Designing an antibody Fv against a YopX domain protein

This site on a YopX domain-containing protein poses a problem of mixed chemistry. A run of aspartates lies near exposed hydrophobic side chains, so a binder must accommodate both negative charge and nonpolar surface. The structures and binding effects described here all come from computation, not experiment.

Target sequence: MYGWIITRDVLFEKGDHSEAETEKIGTMGGHNTTFSKEEILKGVAFQMYDDDMNLYYEGKIVGDYDGFEPLDDFGMPNAGCTSIWYNGKQL

Starting design: VH: QVQLVESGGGLVKPGGSLRLSCAASGFTFSVLKMNWVRQAPGKGLEWVGRIKGKALRYTTDHAAPVKGRFAISRDDSENTLYLQMNSLKTEDTAVYYCTTGLLLIRDGERSLVEVWGQGTMVTVSS VL: DIQMTQSPSSLSASVGDRVTITCRAGQSVDFLLNWYQQKPGKAPKLLIYAASNLQSGVPSRFSGSGSGTDFTLTISSLQREDFATYYCQQKRGLYSFGGGTKVEIK

A model of the two together, with the target as the first chain:
């Protein structure tokens, strides 16, 4: 049981917003989670990057996780992220 | 499985044009950066350019020697990458490869792989 | 563009030897450096990404080190199948390759 939320969308900040691209801040995911949004926002911070170390997303995670869940659930299938970082260290 | 196949190479005279295709299969094409890399006979590898995925609005970058002459595009509905080559010069003679960026594969274990095609030969001769 | 200087341009070594290949970047590329192996008539194959990470399926005798401007690929015990040309590639900006190192096995 884990839950995560996207708290920053760097691709949206850099992009042209006039083309109706959806901002991803507030996107939530998880598995069998009963965590509230407020609880998840107090979780451990993560950052997701592409293979050239461009930052795409920041977020928070709580619960019983191994650390790859935001990347597998969202970062890679949504935007092609290849790495996730916690406390300045790549997992 | 994940595969890239280039086509469209051939013989062309200087000043001519040629369009290369790269057919992709076995992965979600729209999320990945794609690259063109070339290699002149007996020479080293040279990066030609890249096109980014949908999330980065398909923006492109080109190496200086080809900027303004080559254009990279993609058609995600056909899982195909293109290289339009105009104003060709003899120094453009090379094998042209398409490549992915690092691709995350979850086939049991987590792995990051970079996929390359086998290349297509372009000869520019007077 | 970031220039990559690779050395040596070629070398000969025996099976079992330790082989070291270097790349120097004209400006810092942090750890955004890949190593590739290419055999005659074949497409290049990624060995090492982000300076030191082995791609899945690459033998553990290959290792990469360095950051900033100076990078090293090491083959700890050269095997007959390691006869190839090796390239570094920086990925900090517009990508560029080193000139290559041809490894010949005697």
């Amino acid at each position: 049981m884990y839950g995560w939320i996207i708290t920053r969308d760097v691709l949206f900040e850099k992009g042209d917003h006039s083309e109706a691209e959806t901002e991803k801040i507030g996107t939530m995911g998880g598995h069998n989670t009963t965590f509230s949004k407020e609880e998840i926002l107090k979780g451990v911070a993560f950052q997701m990057y592409d293979d050239d170390m461009n930052l795409y997303y920041e977020g928070k995670i709580v619960g019983d996780y191994d650390g790859f869940e935001p990347l597998d659930d969202f970062g890679m299938p949504n935007a092609g992220c290849t790495s996730i970082w916690y406390n300045g260290k790549q997992l | 499985q994940v595969q890239l196949v280039e086509s469209g190479g051939g013989l062309v005279k200087p000043g001519g044009s040629l369009r290369l295709s790269c057919a992709a299969s076995g992965f979600t094409f729209s999320v990945l950066k794609m690259n063109w890399v070339r290699q002149a006979p007996g020479k080293g590898l040279e990066w030609v350019g890249r096109i980014k995925g949908k999330a980065l609005r398909y923006t492109t970058d080109h190496a200086a020697p080809v900027k303004g002459r080559f254009a990279i595009s993609r058609d995600d509905s056909e899982n195909t990458l293109y290289l339009q080559m105009n104003s060709l010069k003899t120094e453009d003679t090379a094998v042209y490869y398409c490549t992915t960026g690092l691709l995350l594969i979850r086939d049991g274990e987590r792995s990051l792989v970079e996929v390359w095609g086998q290349g297509t030969m372009v000869t520019v001769s007077s | 563009d970031i220039q990559m200087t690779q050395s040596p341009s070629s070398l000969s070594a025996s099976v079992g030897d330790r082989v070291t290949i270097t790349c120097r970047a004209g400006q810092s590329v942090d750890f955004l450096l890949n190593w590739y192996q290419q055999k005659p008539g074949k497409a290049p194959k990624l060995l090492i990404y982000a300076a030191s990470n082995l791609q899945s399926g690459v033998p553990s005798r290959f290792s990469g080190s360095g950051s900033g401007t100076d990078f090293t690929l090491t083959i700890s015990s050269l095997q007959r199948e390691d006869f190839a040309t090796y390239y570094c590639q920086q990925k900090r900006g517009l990508y560029s390759f080193g000139g290559g190192t041809k490894v010949e096995i005697k």

Binder residues carry H: for the heavy chain or L: for the light chain, numbered sequentially along each chain. Residues without a prefix belong to the target.

At the start, H:K33 and L:K91 form salt bridges with the target's acidic loop, D50 to D52. CDR-H3 reaches the helical residues F68, L71, D72 and M76, while CDR-H2 meets L11, D16, E21, Y56 and A79. Each variant is made from, and compared with, the reference: the top-ranked design up to that point.

1. How does H:A55P + H:L102P + H:L103Y + H:R106L fare? Result: It ranks about level with the starting design, which remains the reference. H:P55 keeps the A79 contact and adds a backbone hydrogen bond to H17. H:P102 still touches D51 but loses its backbone hydrogen bond, while H:Y103 only grazes T82. H:L106 trades a salt bridge with D72 for packing against D72 and M76. Gains and losses may cancel.

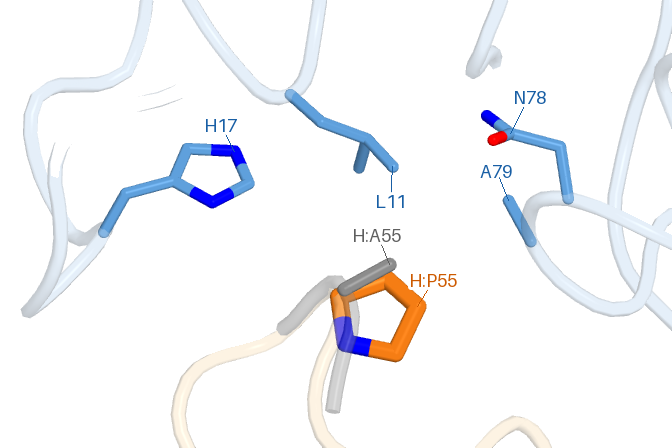
H:A55P near L11, H17, N78 and A79, with the old side chain gray, the new one orange and target residues blue. Only one of the repeated predictions is pictured each time, with dashes for its possible hydrogen bonds; the text counts only contacts that most of the models share.

2. What does H:L104I do in CDR-H3? Result: The rank is essentially unchanged, and the reference stays. Isoleucine keeps leucine's contacts with L71 and M76 and also reaches T82, while H:R57 loses its salt bridge to E21. This largely nonpolar patch appears to accept either shape.

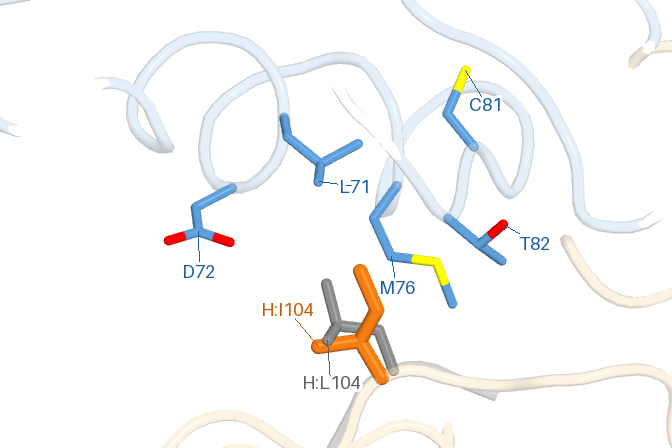
H:L104I with L71, D72, M76, C81 and T82.

3. What happens with H:R57L in CDR-H2? Result: By the model, binding is about as likely as before, and the mutation is not kept. Arginine hydrogen-bonds to the D16 backbone and pairs with E21, whereas leucine merely brushes E21. These polar contacts seem to add little, perhaps because water competes for them.

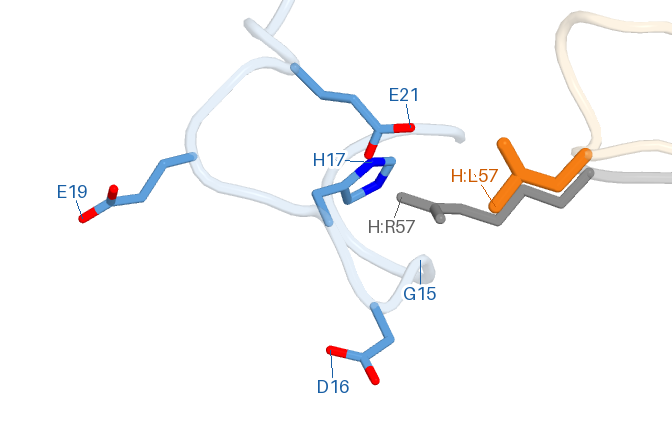
H:R57L beside G15, D16, H17, E19 and E21.

4. How does H:L32T in CDR-H1 compare? Result: It ranks higher and becomes the reference. Leucine only skims M76, and threonine makes no lasting contact with the target. Elsewhere, H:R57 leaves E21 for H17. The contacts do not explain the gain, though a smaller side chain might help the loop settle.

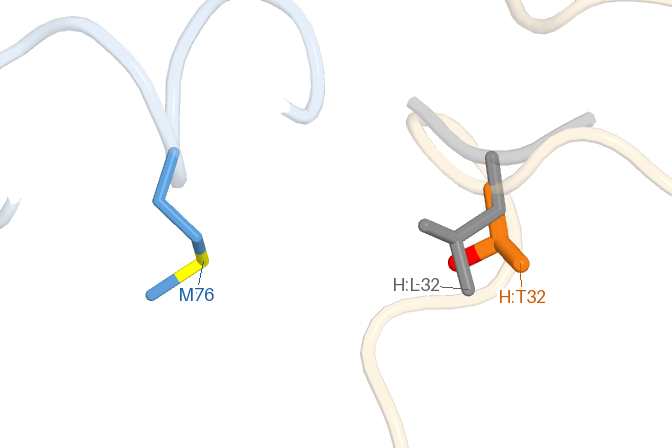
H:L32T and the target's M76.

5. What follows from H:G53S in CDR-H2? Result: The variant ranks lower and is dropped. Neither residue has a sustained contact with the target, so the cause is probably indirect. Glycine can adopt backbone angles that are unfavorable for serine, and this loop may need them.

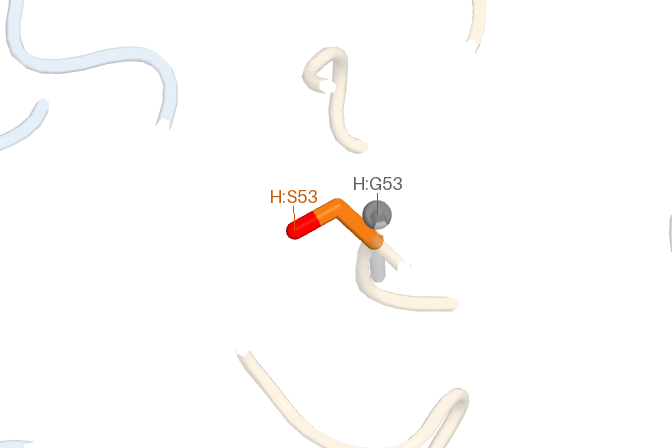
H:G53S, with no target residue close enough to draw.

6. What is the effect of L:L32F in CDR-L1? Result: The model makes binding far less likely, so leucine stays. Phenylalanine lies against D52 and M53 just as leucine does, and H:R57 gains a salt bridge to D16. The contacts do not account for the drop, but a rigid ring may fit poorly beside the acidic loop.

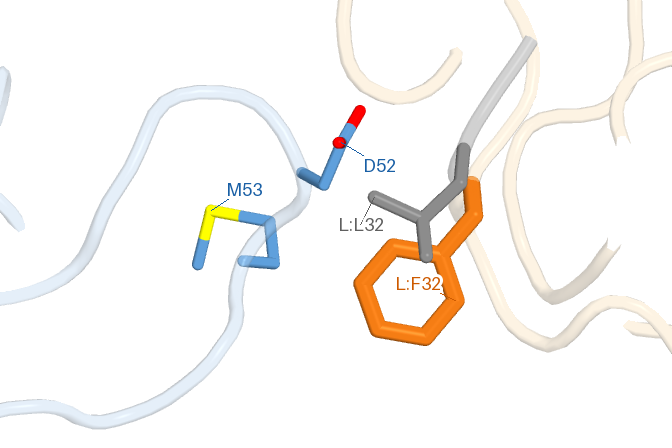
L:L32F against D52 and M53.

7. And L:L32Y at the same position? Result: This ranks far lower and is discarded. Tyrosine retains the M53 contact but loses D52, and its hydroxyl finds no hydrogen bond to the target. The two aromatic variants together suggest that this spot suits a smaller, aliphatic side chain.

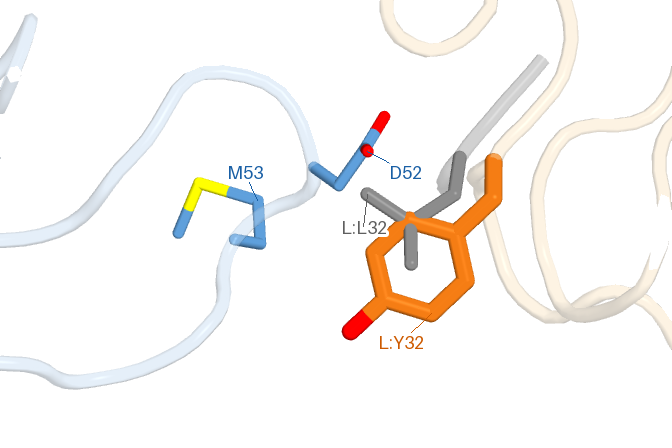
L:L32Y next to D52 and M53.

8. Where does H:G101N + H:R110Q + H:L112I + L:F31Y rank? Result: It ranks lower than the reference, which stands. H:N101 gains hydrogen bonds to D51 and D52. H:Q110 stays against F68 but replaces the D72 salt bridge with a hydrogen bond. H:I112, like leucine, grazes T82, and L:Y31 loosens the contact with M53. The lost charge is a plausible cause, although no mutation is isolated.

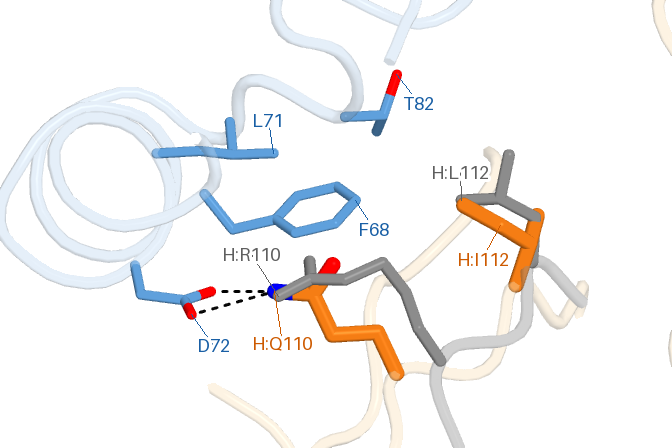
H:R110Q and H:L112I with F68, L71, D72 and T82.

9. What does H:R110V do alone? Result: Binding becomes less likely by the model, and arginine is retained. Valine still meets F68, which H:R106 now touches too, but it cannot pair with D72. Arginine offers both a hydrocarbon stretch for the ring and a charge for the carboxylate. Both replacements remove that charge, which suggests that it matters.

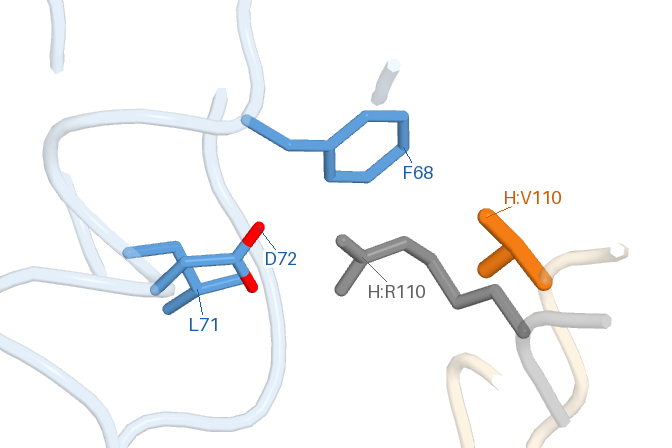
H:R110V near F68, L71 and D72.

10. How does H:L103F in CDR-H3 fare? Result: It ranks higher, so the new reference carries H:L32T + H:L103F. Leucine has no persistent target contact here, and phenylalanine only brushes T82. So light a touch hardly explains the gain, and the ring may instead support the loop's shape.

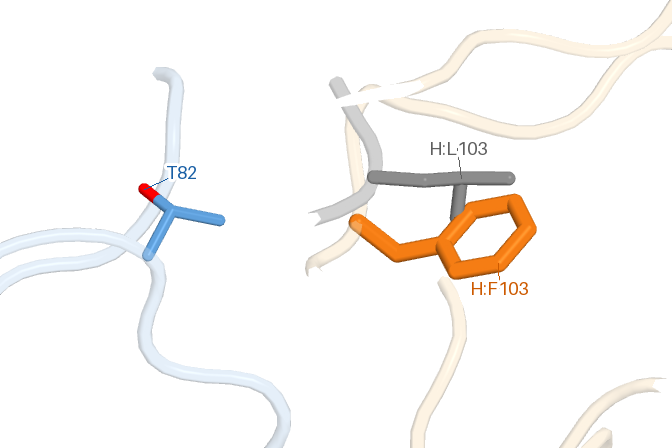
H:L103F beside T82.

11. What comes of L:R92V in CDR-L3? Result: The rank hardly moves, and the reference is unchanged. Neither arginine nor valine engages the target. Even against an acidic site, a positive charge without a partner seems to contribute little.

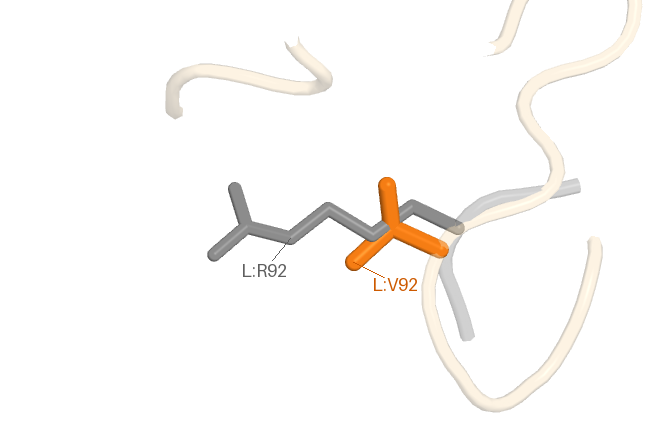
L:R92V, with no target residue within drawing range.

12. What about L:Y95D in the same loop? Result: It ranks far lower and is set aside. Tyrosine rests against D52 and hydrogen-bonds to it, whereas aspartate does neither. L:K91 also loses its salt bridge to D51. Placing a carboxylate near the acidic loop probably adds repulsion to these losses.

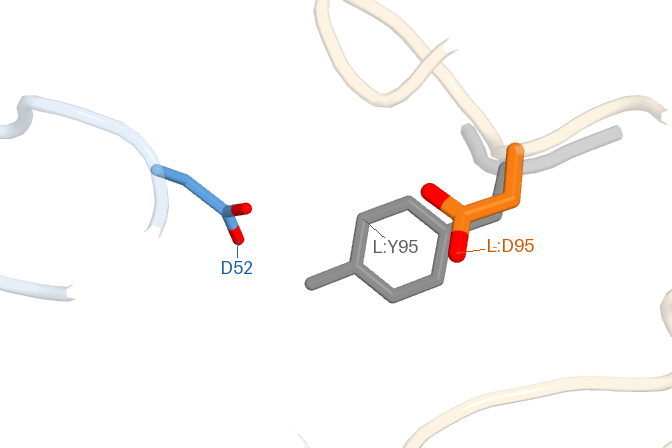
L:Y95D and the target's D52.

13. How does H:L56K in CDR-H2 compare? Result: By the model, it is much less likely to bind, and it is not adopted. Leucine nestles against L11 and Y56. Lysine keeps Y56 but leaves L11 and forms a salt bridge with D16, while L:K91 loses its packing against D52. A long, charged side chain may suit this spot poorly despite the new ion pair.

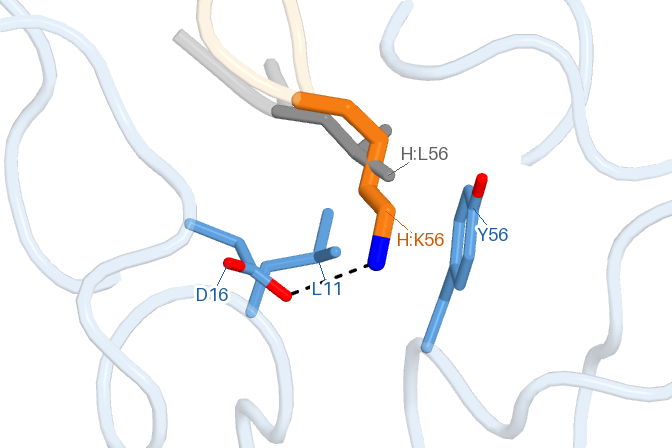
H:L56K among L11, D16 and Y56.

14. What does H:R106H do in CDR-H3? Result: It ranks about the same, leaving the reference in place. Arginine's salt bridge and packing with D72 give way to glancing contacts with D72 and M76. Although H:R106 and H:R110 pair with the same aspartate, the charge at H:106 appears dispensable.

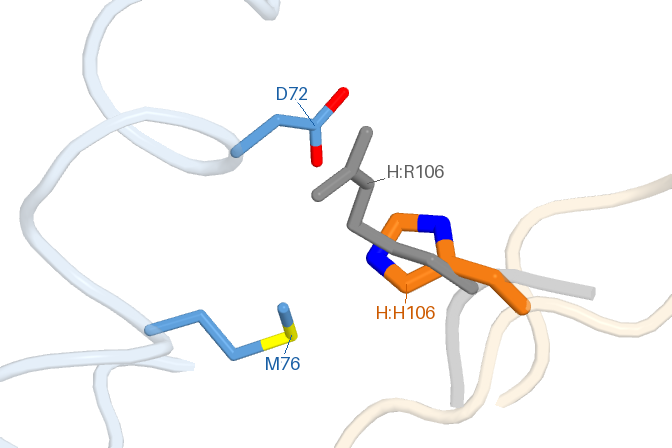
H:R106H near D72 and M76.

15. Where does H:K33N + H:L102R + H:R110Y + L:K91N rank? Result: It falls far below the reference and goes no further. H:N33 and L:N91 give up the lysines' salt bridges to the acidic loop, and H:Y110 touches F68 and D72 without an ion pair. Hydrogen bonds from H:R102 and L:N91 to the D51 backbone do not compensate, nor does a new bridge from H:K52 to D52. Lost charge pairing is the likely cause, but it cannot be assigned to one position.

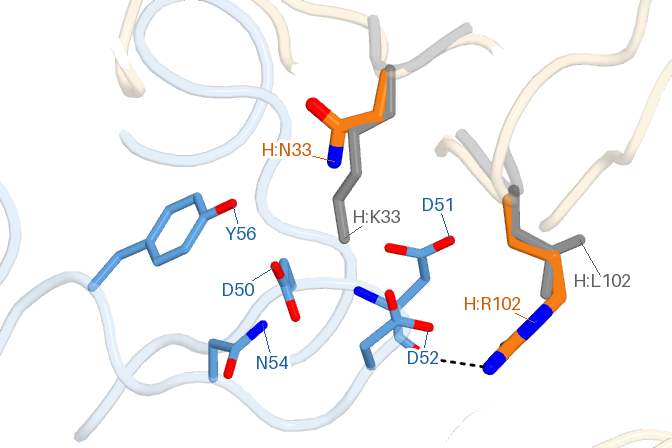
H:K33N and H:L102R with D50, D51, D52, N54 and Y56.

16. What happens with H:V31L + H:F103S + H:L104F + L:K91N? Result: The model finds binding far less likely, and the reference holds. The binder shifts on the target, with H:L31 meeting P77 instead of N78, A79 and G80. H:S103 still grazes T82, and H:F104 keeps L71, M76 and T82. L:N91 replaces salt bridges to D51 and D52 with hydrogen bonds, and H:K33 loses its bridge to D50. Weaker pairing with the acidic loop may contribute, as may losing the ring at H:103.

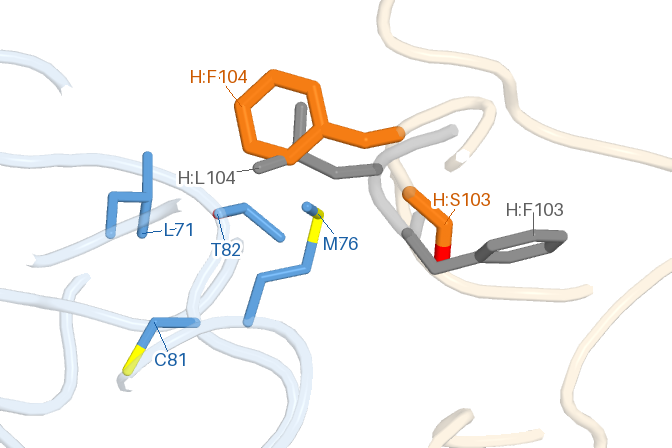
H:L104F and H:F103S with L71, M76, C81 and T82.

17. What is the effect of H:A55G in CDR-H2? Result: It ranks far lower, so alanine stays. Alanine sits against A79, while glycine only skims L11 and N78. H:R57 regains its bridge to E21 to no avail. Proline kept the A79 contact in variant 1, which suggests that this position benefits from a small nonpolar side chain, a less flexible backbone, or both.

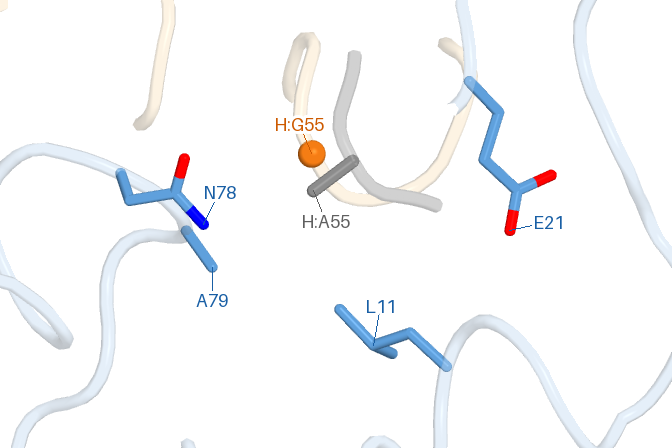
H:A55G near L11, E21, N78 and A79.

18. How does H:L56N + H:L104F + H:R106P + L:F31M fare? Result: It ranks higher and becomes the reference. H:N56 exchanges packing against L11 and Y56 for a hydrogen bond to Y56, so this position need not be hydrophobic. H:F104 covers L71, M76 and T82, as leucine did. H:P106 gives up D72, and L:K91 loses its bridge to D51. L:M31, like the phenylalanine in the outgoing reference, makes no lasting target contact. A better-filled patch or a stiffer CDR-H3 could help, but no single mutation can be credited.

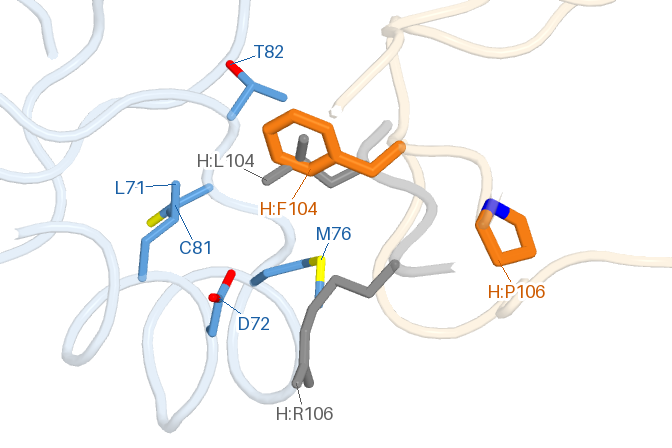
H:L104F and H:R106P with L71, D72, M76, C81 and T82.

The best design overall is variant 18, which ranks far higher than the start and has a confidently predicted interface. It carries H:L32T + H:L56N + H:L103F + H:L104F + H:R106P + L:F31M.

Final design: VH: QVQLVESGGGLVKPGGSLRLSCAASGFTFSVTKMNWVRQAPGKGLEWVGRIKGKANRYTTDHAAPVKGRFAISRDDSENTLYLQMNSLKTEDTAVYYCTTGLFFIPDGERSLVEVWGQGTMVTVSS VL: DIQMTQSPSSLSASVGDRVTITCRAGQSVDMLLNWYQQKPGKAPKLLIYAASNLQSGVPSRFSGSGSGTDFTLTISSLQREDFATYYCQQKRGLYSFGGGTKVEIK

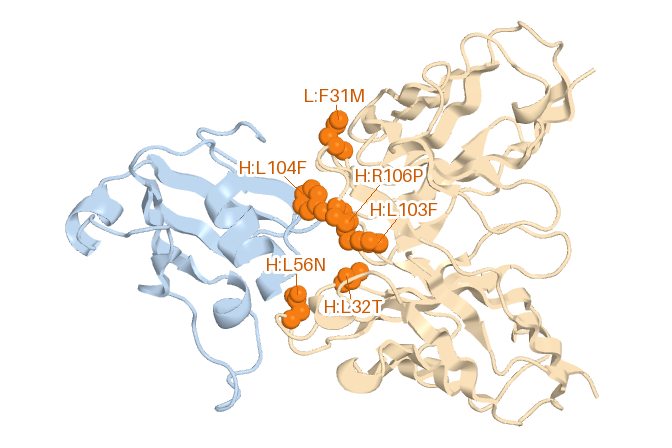
The final complex, with the target pale blue, the binder pale orange and side chains that differ from the start as orange spheres.

The predictions favor a binder that meets the acidic loop with positive charge and hydrogen bonds. In the final design, H:K33 pairs with D50, D51 and D52, and L:K91 pairs with D52, although neither lysine is tested alone. L:Y95 hydrogen-bonds to D52, the H:L102 backbone bonds to D51, and leucine at L:32 fits against D52 and M53.

On the helical side, the predictions favor arginine at H:110 for F68 and D72, and a hydrophobic residue at H:104 for L71, M76 and T82. In CDR-H2, they favor a small nonpolar side chain at H:55 against A79 and an uncharged partner for Y56 at H:56. Threonine at H:32, phenylalanine at H:103 and glycine at H:53 are preferred despite little or no target contact, whereas the arginines at H:57, H:106 and L:92 are replaceable.

The model disfavors aromatic rings at L:32, aspartate at L:95, lysine at H:56, glycine at H:55 and variants that neutralize H:R110. An added salt bridge or hydrogen bond is not enough by itself to make predicted binding more likely.